The target was a DUF6894 domain-containing protein from an unclassified Rhizobium, possibly just one domain of it: MTMFYFAEQDREGVVEPDIGFDLPDLQAAIDYARDALSDMALDGLPIGNGARYAVTVLGPDRSPIVMVSLRLSLEFCGGSKEHENRSNRDT

The starting nanobody, numbered sequentially along its chain, was: QVQLQESGGGLVQAGGSLRLSCATSTHLSDGYAMAWFRQAPGKEREFVAVLSRSGGRTDYANSVKNRFTISRDNAKNTVYLQMNSLKPEDTAVYYCAALPMYSAGRSESLYLNWGQGTQVTVSS

A model of the two together, with the target as the first chain:
């Protein structure tokens, strides 16, 4: 069992961790972070292209170990790019 | 800090229903995962149900699954536990608890704020 902390970042900002979670290992902490992200997405996806939600797993000393995140991407399909005129760019 | 107050407990015959309420001192839309725990005489406090901070995810102890339903009303700042098909084994003091995080689970140690409890007694 190891103490982990979670810093949660959503559209309203970063919530600093107040309480530790006593978990068996880092994989268990990553699974908690993934579940938290899923719940953030249920509150609403990030607004805007490239916007991100993140949960950072912190160790017992509050040092960051791993960030688990999701990001919204918008890519328009069917736009025309008539010609790949790249001969000048390659030089 | 959030204040929690349970109500709706009482005496009911086996097979009956009760709805517990947990009033909060702050807006639930400000983001809390909410849970119910219970403690029978001579037993440790045990997990009953949790509603995630978004309100979109729930989890239940196996002993109450399909009989109990956790829900909330953000306009009333109240969380509910609907208890159906009650059994004498459900006799306990029921506590609500709050956690201002998306990372929520079954362990009572995760929850920062607790109500004082409401007694539920199920007679055979």
């Amino acid at each position: 069992m190891t103490m982990f902390y979670f810093a949660e970042q959503d559209r309203e900002g970063v919530v600093e961790p107040d309480i530790g979670f006593d978990l068996p290992d880092l994989q268990a902490a990553i699974d908690y972070a993934r579940d938290a992200l899923s719940d953030m997405a249920l509150d609403g996806l990030p607004i805007g292209n490239g916007a991100r939600y993140a949960v950072t797993v912190l160790g017992p000393d509050r040092s960051p170990i791993v960030m688990v995140s999701l990001r919204l991407s918008l890519e328009f399909c069917g736009g025309s790019k008539e010609h790949e005129n790249r001969s000048n760019r390659d030089t | 800090q959030v204040q929690l107050q349970e109500s709706g407990g009482g005496l009911v015959q086996a097979g009956g229903s009760l709805r517990l309420s947990c009033a909060t001192s702050t807006h639930l839309s400000d983001g809390y995962a909410m849970a119910w725990f219970r403690q029978a005489p001579g037993k440790e406090r045990e997990f009953v149900a949790v509603l995630s901070r978004s309100g979109g995810r729930t989890d239940y102890a196996n002993s109450v699954k399909n009989r109990f339903t956790i829900s909330r009303d953000n306009a009333k700042n109240t969380v509910y536990l609907q208890m159906n098909s009650l059994k004498p084994e459900d006799t306990a003091v029921y506590y609500c608890a709050a956690l201002p995080m998306y990372s929520a689970g079954r362990s009572e140690s995760l929850y920062l704020n607790w109500g004082q409890g409401t007694q539920v007694t199920v007679s055979s």

Nothing was measured in a lab, so every structure and outcome here is a computer prediction.

The first design, L110Q+L112I, gave stronger predicted binding. Both positions lay in the binder's CDR3 loop. L110 had rested against target F21, and glutamine kept that contact while its amide added a hydrogen bond to target Y32. Isoleucine at 112 touched target I19, as leucine had. The new bond may have helped, but the two replacements were not tested separately. This design became the parent.

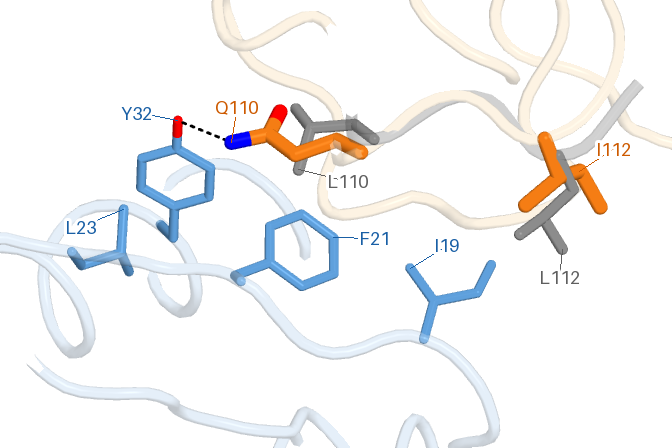
L110Q+L112I near target I19, F21 and Y32, with old side chains in gray, new ones in orange and target residues in blue. Here and below, any dashes link polar atoms that lie close in one sampled model; the text counts only contacts that most of the models share.

With G56D+Q110W, predicted binding was much weaker than the parent's. The tryptophan spread over target F6, F21, L23 and Y32 but gave up the hydrogen bond. In CDR2, the aspartate put a negative charge near target D43, and binder S52, R53 and S54 each lost a hydrogen bond to target D39. Repulsion and lost bonds plausibly outweighed the extra packing.

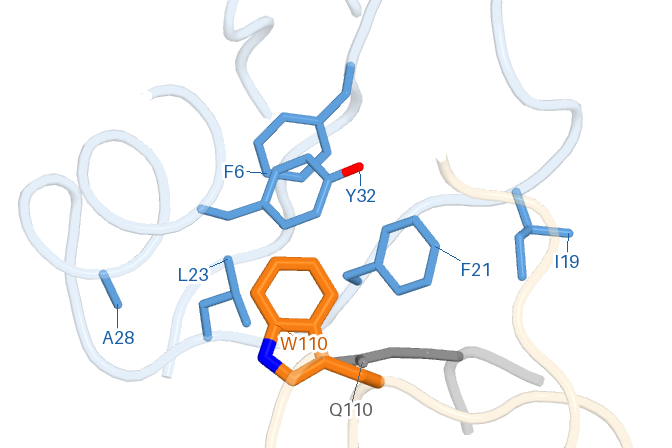
Q110W among target F6, F21, L23 and Y32.

R57K+Q110K also weakened predicted binding greatly. In CDR2, lysine preserved the arginine's salt bridge to target D35 and added hydrogen bonds to target S38 and the D35 backbone. K110 stayed on target F21 but let go of Y32, while binder S103 came off target F6. The visible losses were in CDR3, though either replacement could have been responsible.

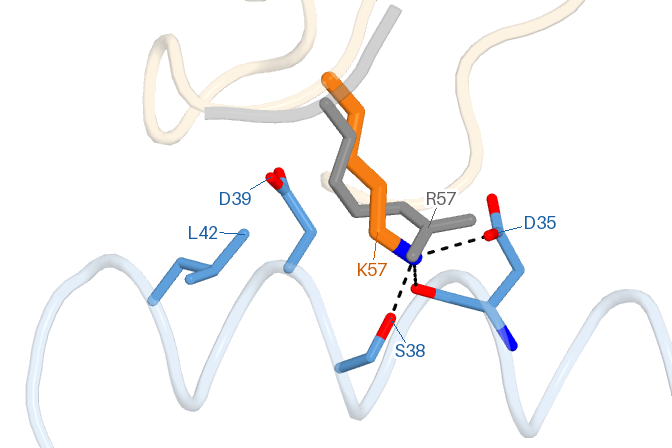
R57K beside target D35, S38, D39 and L42.

Next came Y102R+I112V, and predicted binding was far weaker. In the parent's CDR3, Y102 lay against target E8, A36, D39, M40 and D43, hydrogen bonding to D43 and, through the backbone, to E8. Arginine might seem suited to such acidic neighbours, but it cannot pack like an aromatic ring. Valine also offered target I19 a smaller side chain. The variant could not be placed reliably, so these explanations remained inferences.

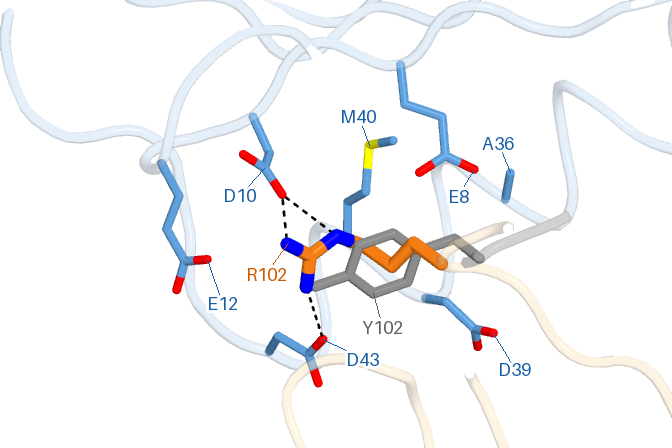
Y102R with target E8, D39, M40 and D43.

G31R, in CDR1, made predicted binding weaker. The glycine had no consistent partner, whereas arginine formed a salt bridge with target E12. Elsewhere, however, binder Q110 lost both its packing and its hydrogen bond with target Y32. An added charge pair apparently did not make up for that disturbance.

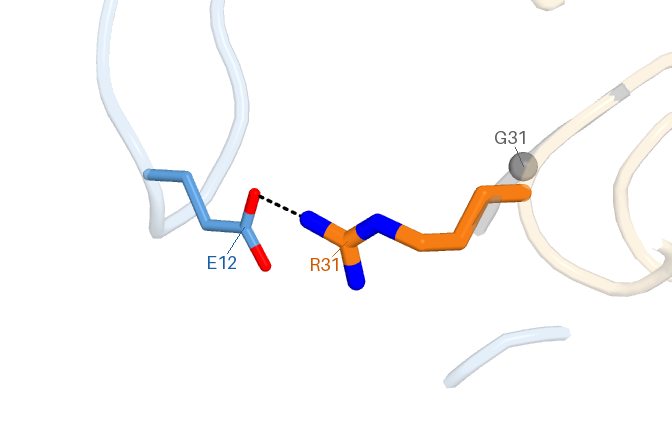
G31R and target E12.

For M101K, in CDR3, the prediction was again weaker binding. Methionine had lain across target E8, I19 and F21. Lysine kept E8 and hydrogen bonded to the backbone of target F6, but left the two hydrophobic residues. Contacts with target Y32 also shifted, as binder S103 and G105 gained them and Q110 lost its packing. A charged tip probably suited the I19 and F21 surface less well than methionine did.

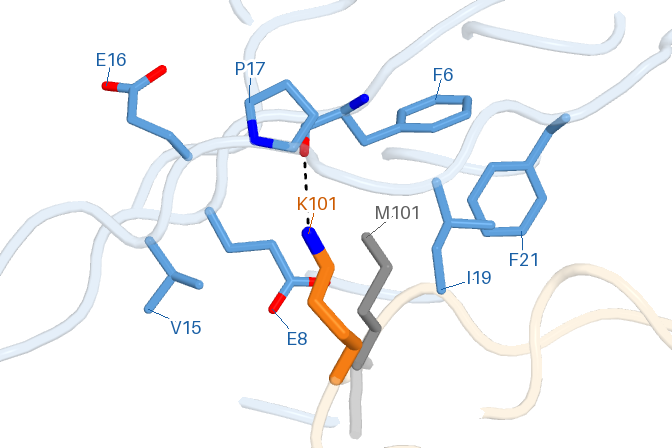
M101K near target F6, E8, I19 and F21.

R53L+M101F produced much weaker predicted binding. Binder position 53 kept its hydrogen bond to target D39, which ran through the backbone. Phenylalanine at 101 lay on target V15 and P17 instead of E8, I19 and F21, and binder S103 lost target F6. A rigid ring may not fit where flexible methionine did, although losing the arginine's charge near an acidic helix could also have mattered.

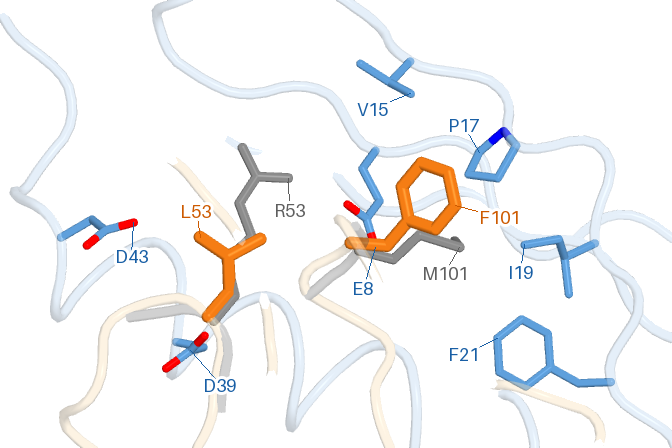
R53L+M101F with target V15, P17, I19, F21 and D39.

Predicted binding weakened with R106Y+I112L. In CDR3, tyrosine settled against target Y32, which the arginine had only grazed, and the restored leucine still met target I19. Binder Q110 gained contact with I19 but lost its hydrogen bond to Y32, while binder M101 lost target F21 and binder R57 lost target L42. The new packing seemed to come at the expense of existing contacts.

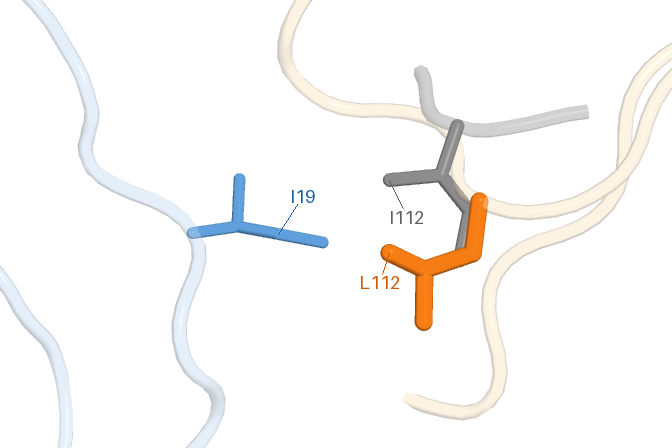
I112L beside target I19.

The design Y102N+R106H was predicted to bind far more weakly. No dependable arrangement of the complex emerged. Asparagine can hydrogen bond, but it lacks the reach and broad face that tyrosine had presented to the target helix. Since binder R106 had hardly engaged the target, position 102 was the likelier cause, though an unproven one.

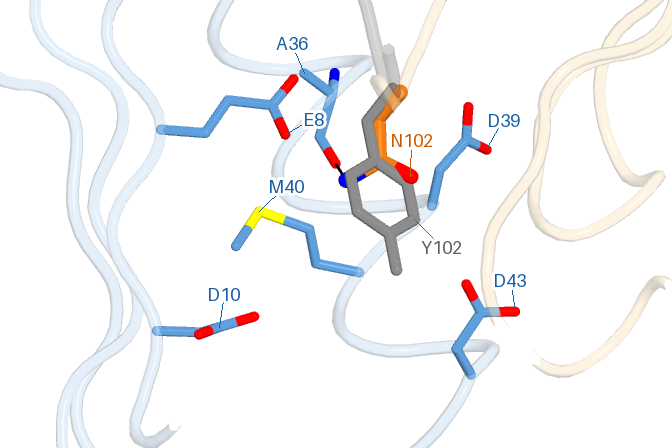
Y102N among target E8, A36, M40 and D43.

G105T+Q110V likewise left predicted binding much weaker, with the nanobody's placement uncertain. In the parent, CDR3's G105 had just brushed target Y32, and Q110 had hydrogen bonded to it. Valine's side chain could not make that bond, and threonine may have crowded the loop or restricted a shape that glycine allowed.

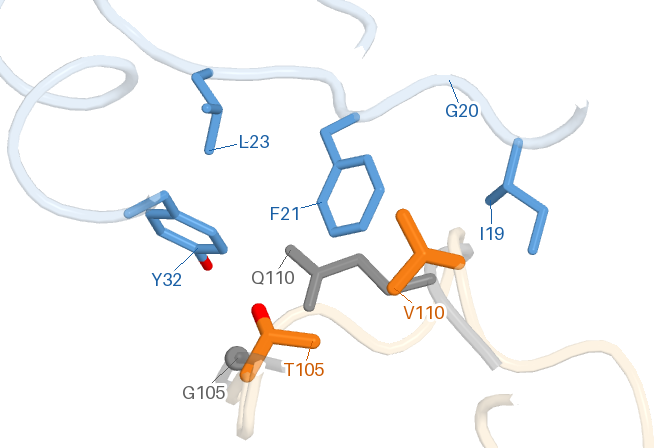
G105T+Q110V laid onto the parent's pose, near target I19, F21 and Y32.

With S54A+Y102L, predicted binding again became far weaker. Each replacement removed a hydroxyl: binder S54 had hydrogen bonded to target D39, and binder Y102 to target D43. The new contacts could not be read with confidence, but purely nonpolar side chains would be expected to serve those two carboxylates poorly.

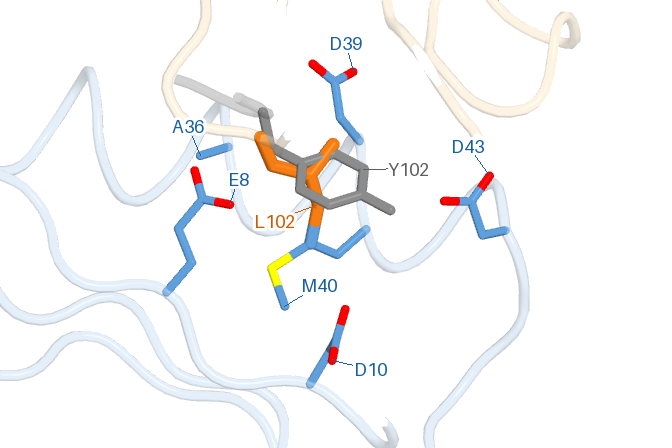
Y102L near target A36, D39, M40 and D43.

S52W+R53L, both in CDR2, sharply weakened predicted binding. Both parent residues had hydrogen bonded to target D39, R53 through the backbone. Tryptophan was perhaps too bulky for the serine's place, and leucine removed a positive charge, but there was no trustworthy structure against which to check either idea.

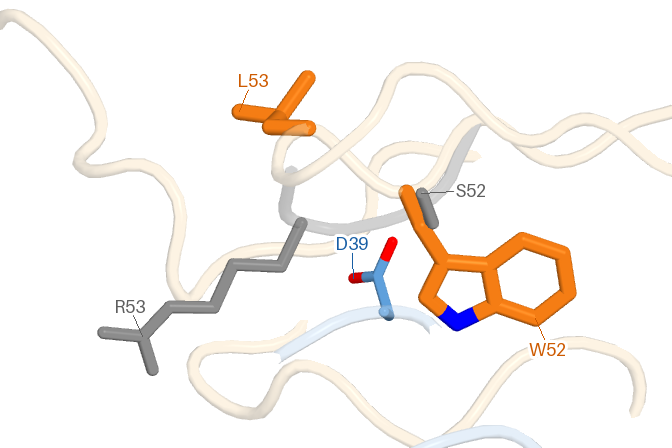
S52W+R53L laid onto the parent's pose, beside target D39.

Then G56F+G105F gave much weaker predicted binding. Binder G56 had skimmed target D39 and L42, and binder G105 had skimmed target Y32. Such light contact can look like room to fill, yet with two rings added the complex had no well-defined geometry. One or both sites may have needed glycine's small size or backbone freedom.

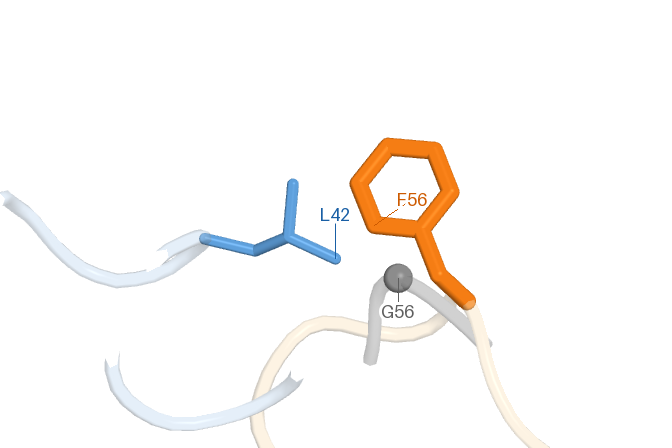
G56F next to target L42.

The single replacement S103A strengthened predicted binding. In CDR3, serine had touched target F6 and made both a side-chain and a backbone hydrogen bond to target E8. Alanine gave up the side-chain bond, kept the backbone one, and packed against both F6 and F21. This suggested that the aromatic surroundings favored a nonpolar group over a hydroxyl, even a bonded one. The design became the new parent, with Q110 and I112 carried along.

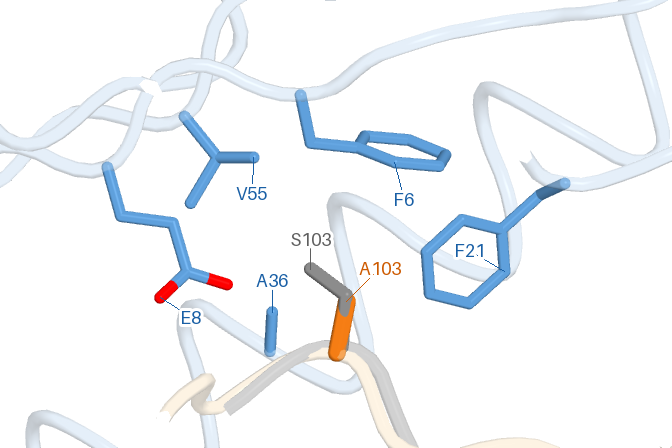
S103A with target F6, E8 and F21.

On that parent, P100D led to weaker predicted binding. The CDR3 proline had sat against target I19, whereas aspartate found no lasting contact. Binder L99 and M101 also lost I19, and M101 lost target P17. Proline probably supplied a nonpolar surface while holding its neighbours in position, and a charged, more flexible residue did neither.

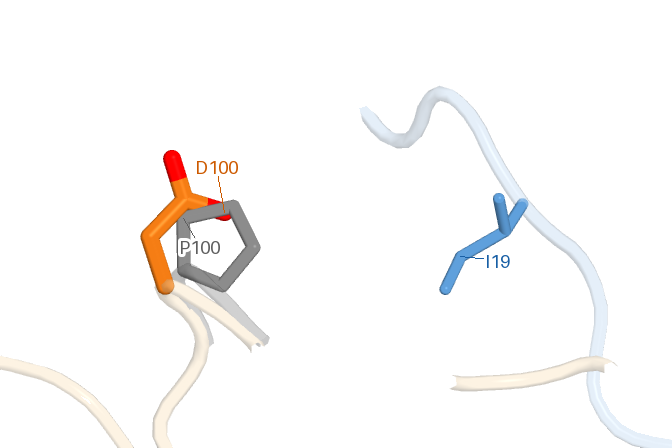
P100D beside target I19.

A103V+I112P made predicted binding stronger. Valine retained the backbone bond to target E8 and the packing on F6 and F21, and its extra methyl groups reached target Y32 and A36. Proline at 112 kept contact with target I19, while binder S54 slipped off target D43. Fuller occupation of the hydrophobic pocket at 103 was a reasonable explanation, but proline might also have helped by stiffening the loop. Both replacements passed into the parent.

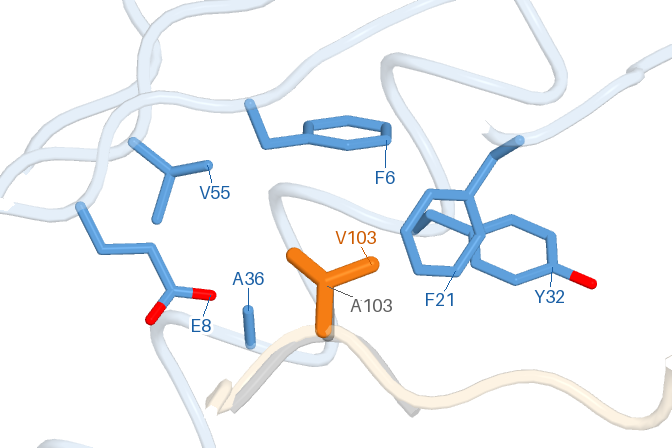
A103V among target F6, F21, Y32 and A36.

With L99F, predicted binding came out weaker. The CDR3 leucine had touched target I19, and phenylalanine reached both I19 and F21. Binder M101, however, lost those same two residues. The larger ring appeared to displace a neighbour from a surface that was already covered.

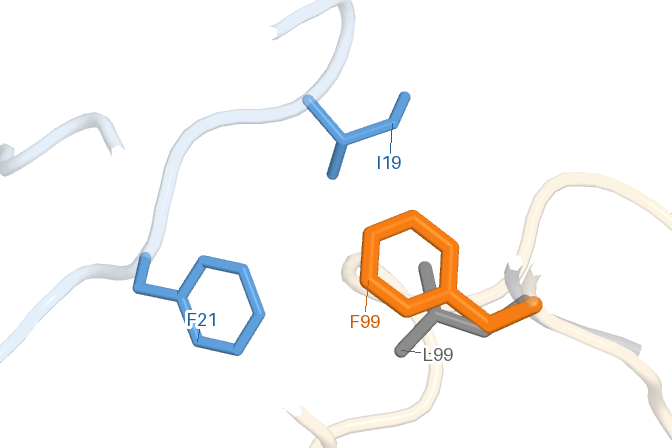
L99F near target I19 and F21.

The best design overall therefore carried S103V+L110Q+L112P relative to the start, and its predicted binding was much stronger, with a confidently modelled interface. Its sequence was: QVQLQESGGGLVQAGGSLRLSCATSTHLSDGYAMAWFRQAPGKEREFVAVLSRSGGRTDYANSVKNRFTISRDNAKNTVYLQMNSLKPEDTAVYYCAALPMYVAGRSESQYPNWGQGTQVTVSS

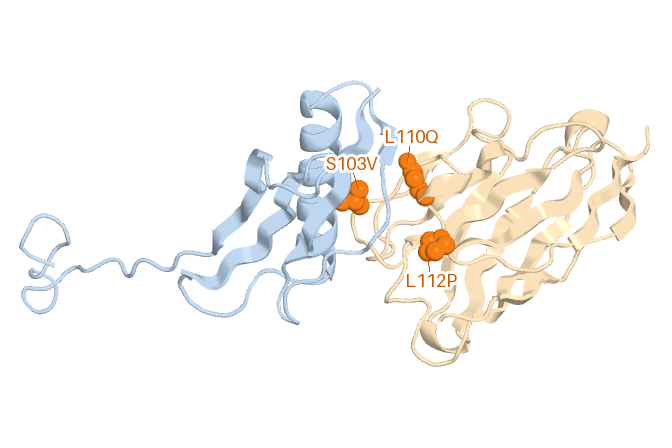
The whole final complex, with the target in pale blue, the binder in pale orange and the side chains of S103V+L110Q+L112P as orange spheres.

So what did this target want from a binder? Along its acidic helix, the predictions favored polar partners: small serines at binder 52 and 54 and the backbone of 53 bonding to target D39, with R57 pairing with target D35. They favored tyrosine at binder 102, spanning target E8 and D43. Every design that replaced it fared far worse, although each also carried a second replacement.

On the target's hydrophobic surface, the predictions favored moderately sized nonpolar side chains from CDR3. Binder L99, P100, a flexible M101 and P112 gathered around target I19, and V103 sat among target F6, F21, Y32 and A36. Glutamine at 110 lay against target F21, though its earlier hydrogen bond to Y32 was not among the final contacts.

The predictions argued against charge at binder 100 or 101 and a ring at 99. Less certainly, because those replacements came in pairs, they argued against acid near target D43 and bulk at binder 52, 56 or 105. Above all, they favored adding packing while preserving the backbone bonds to target E8 and D39 and leaving neighbouring side chains in place.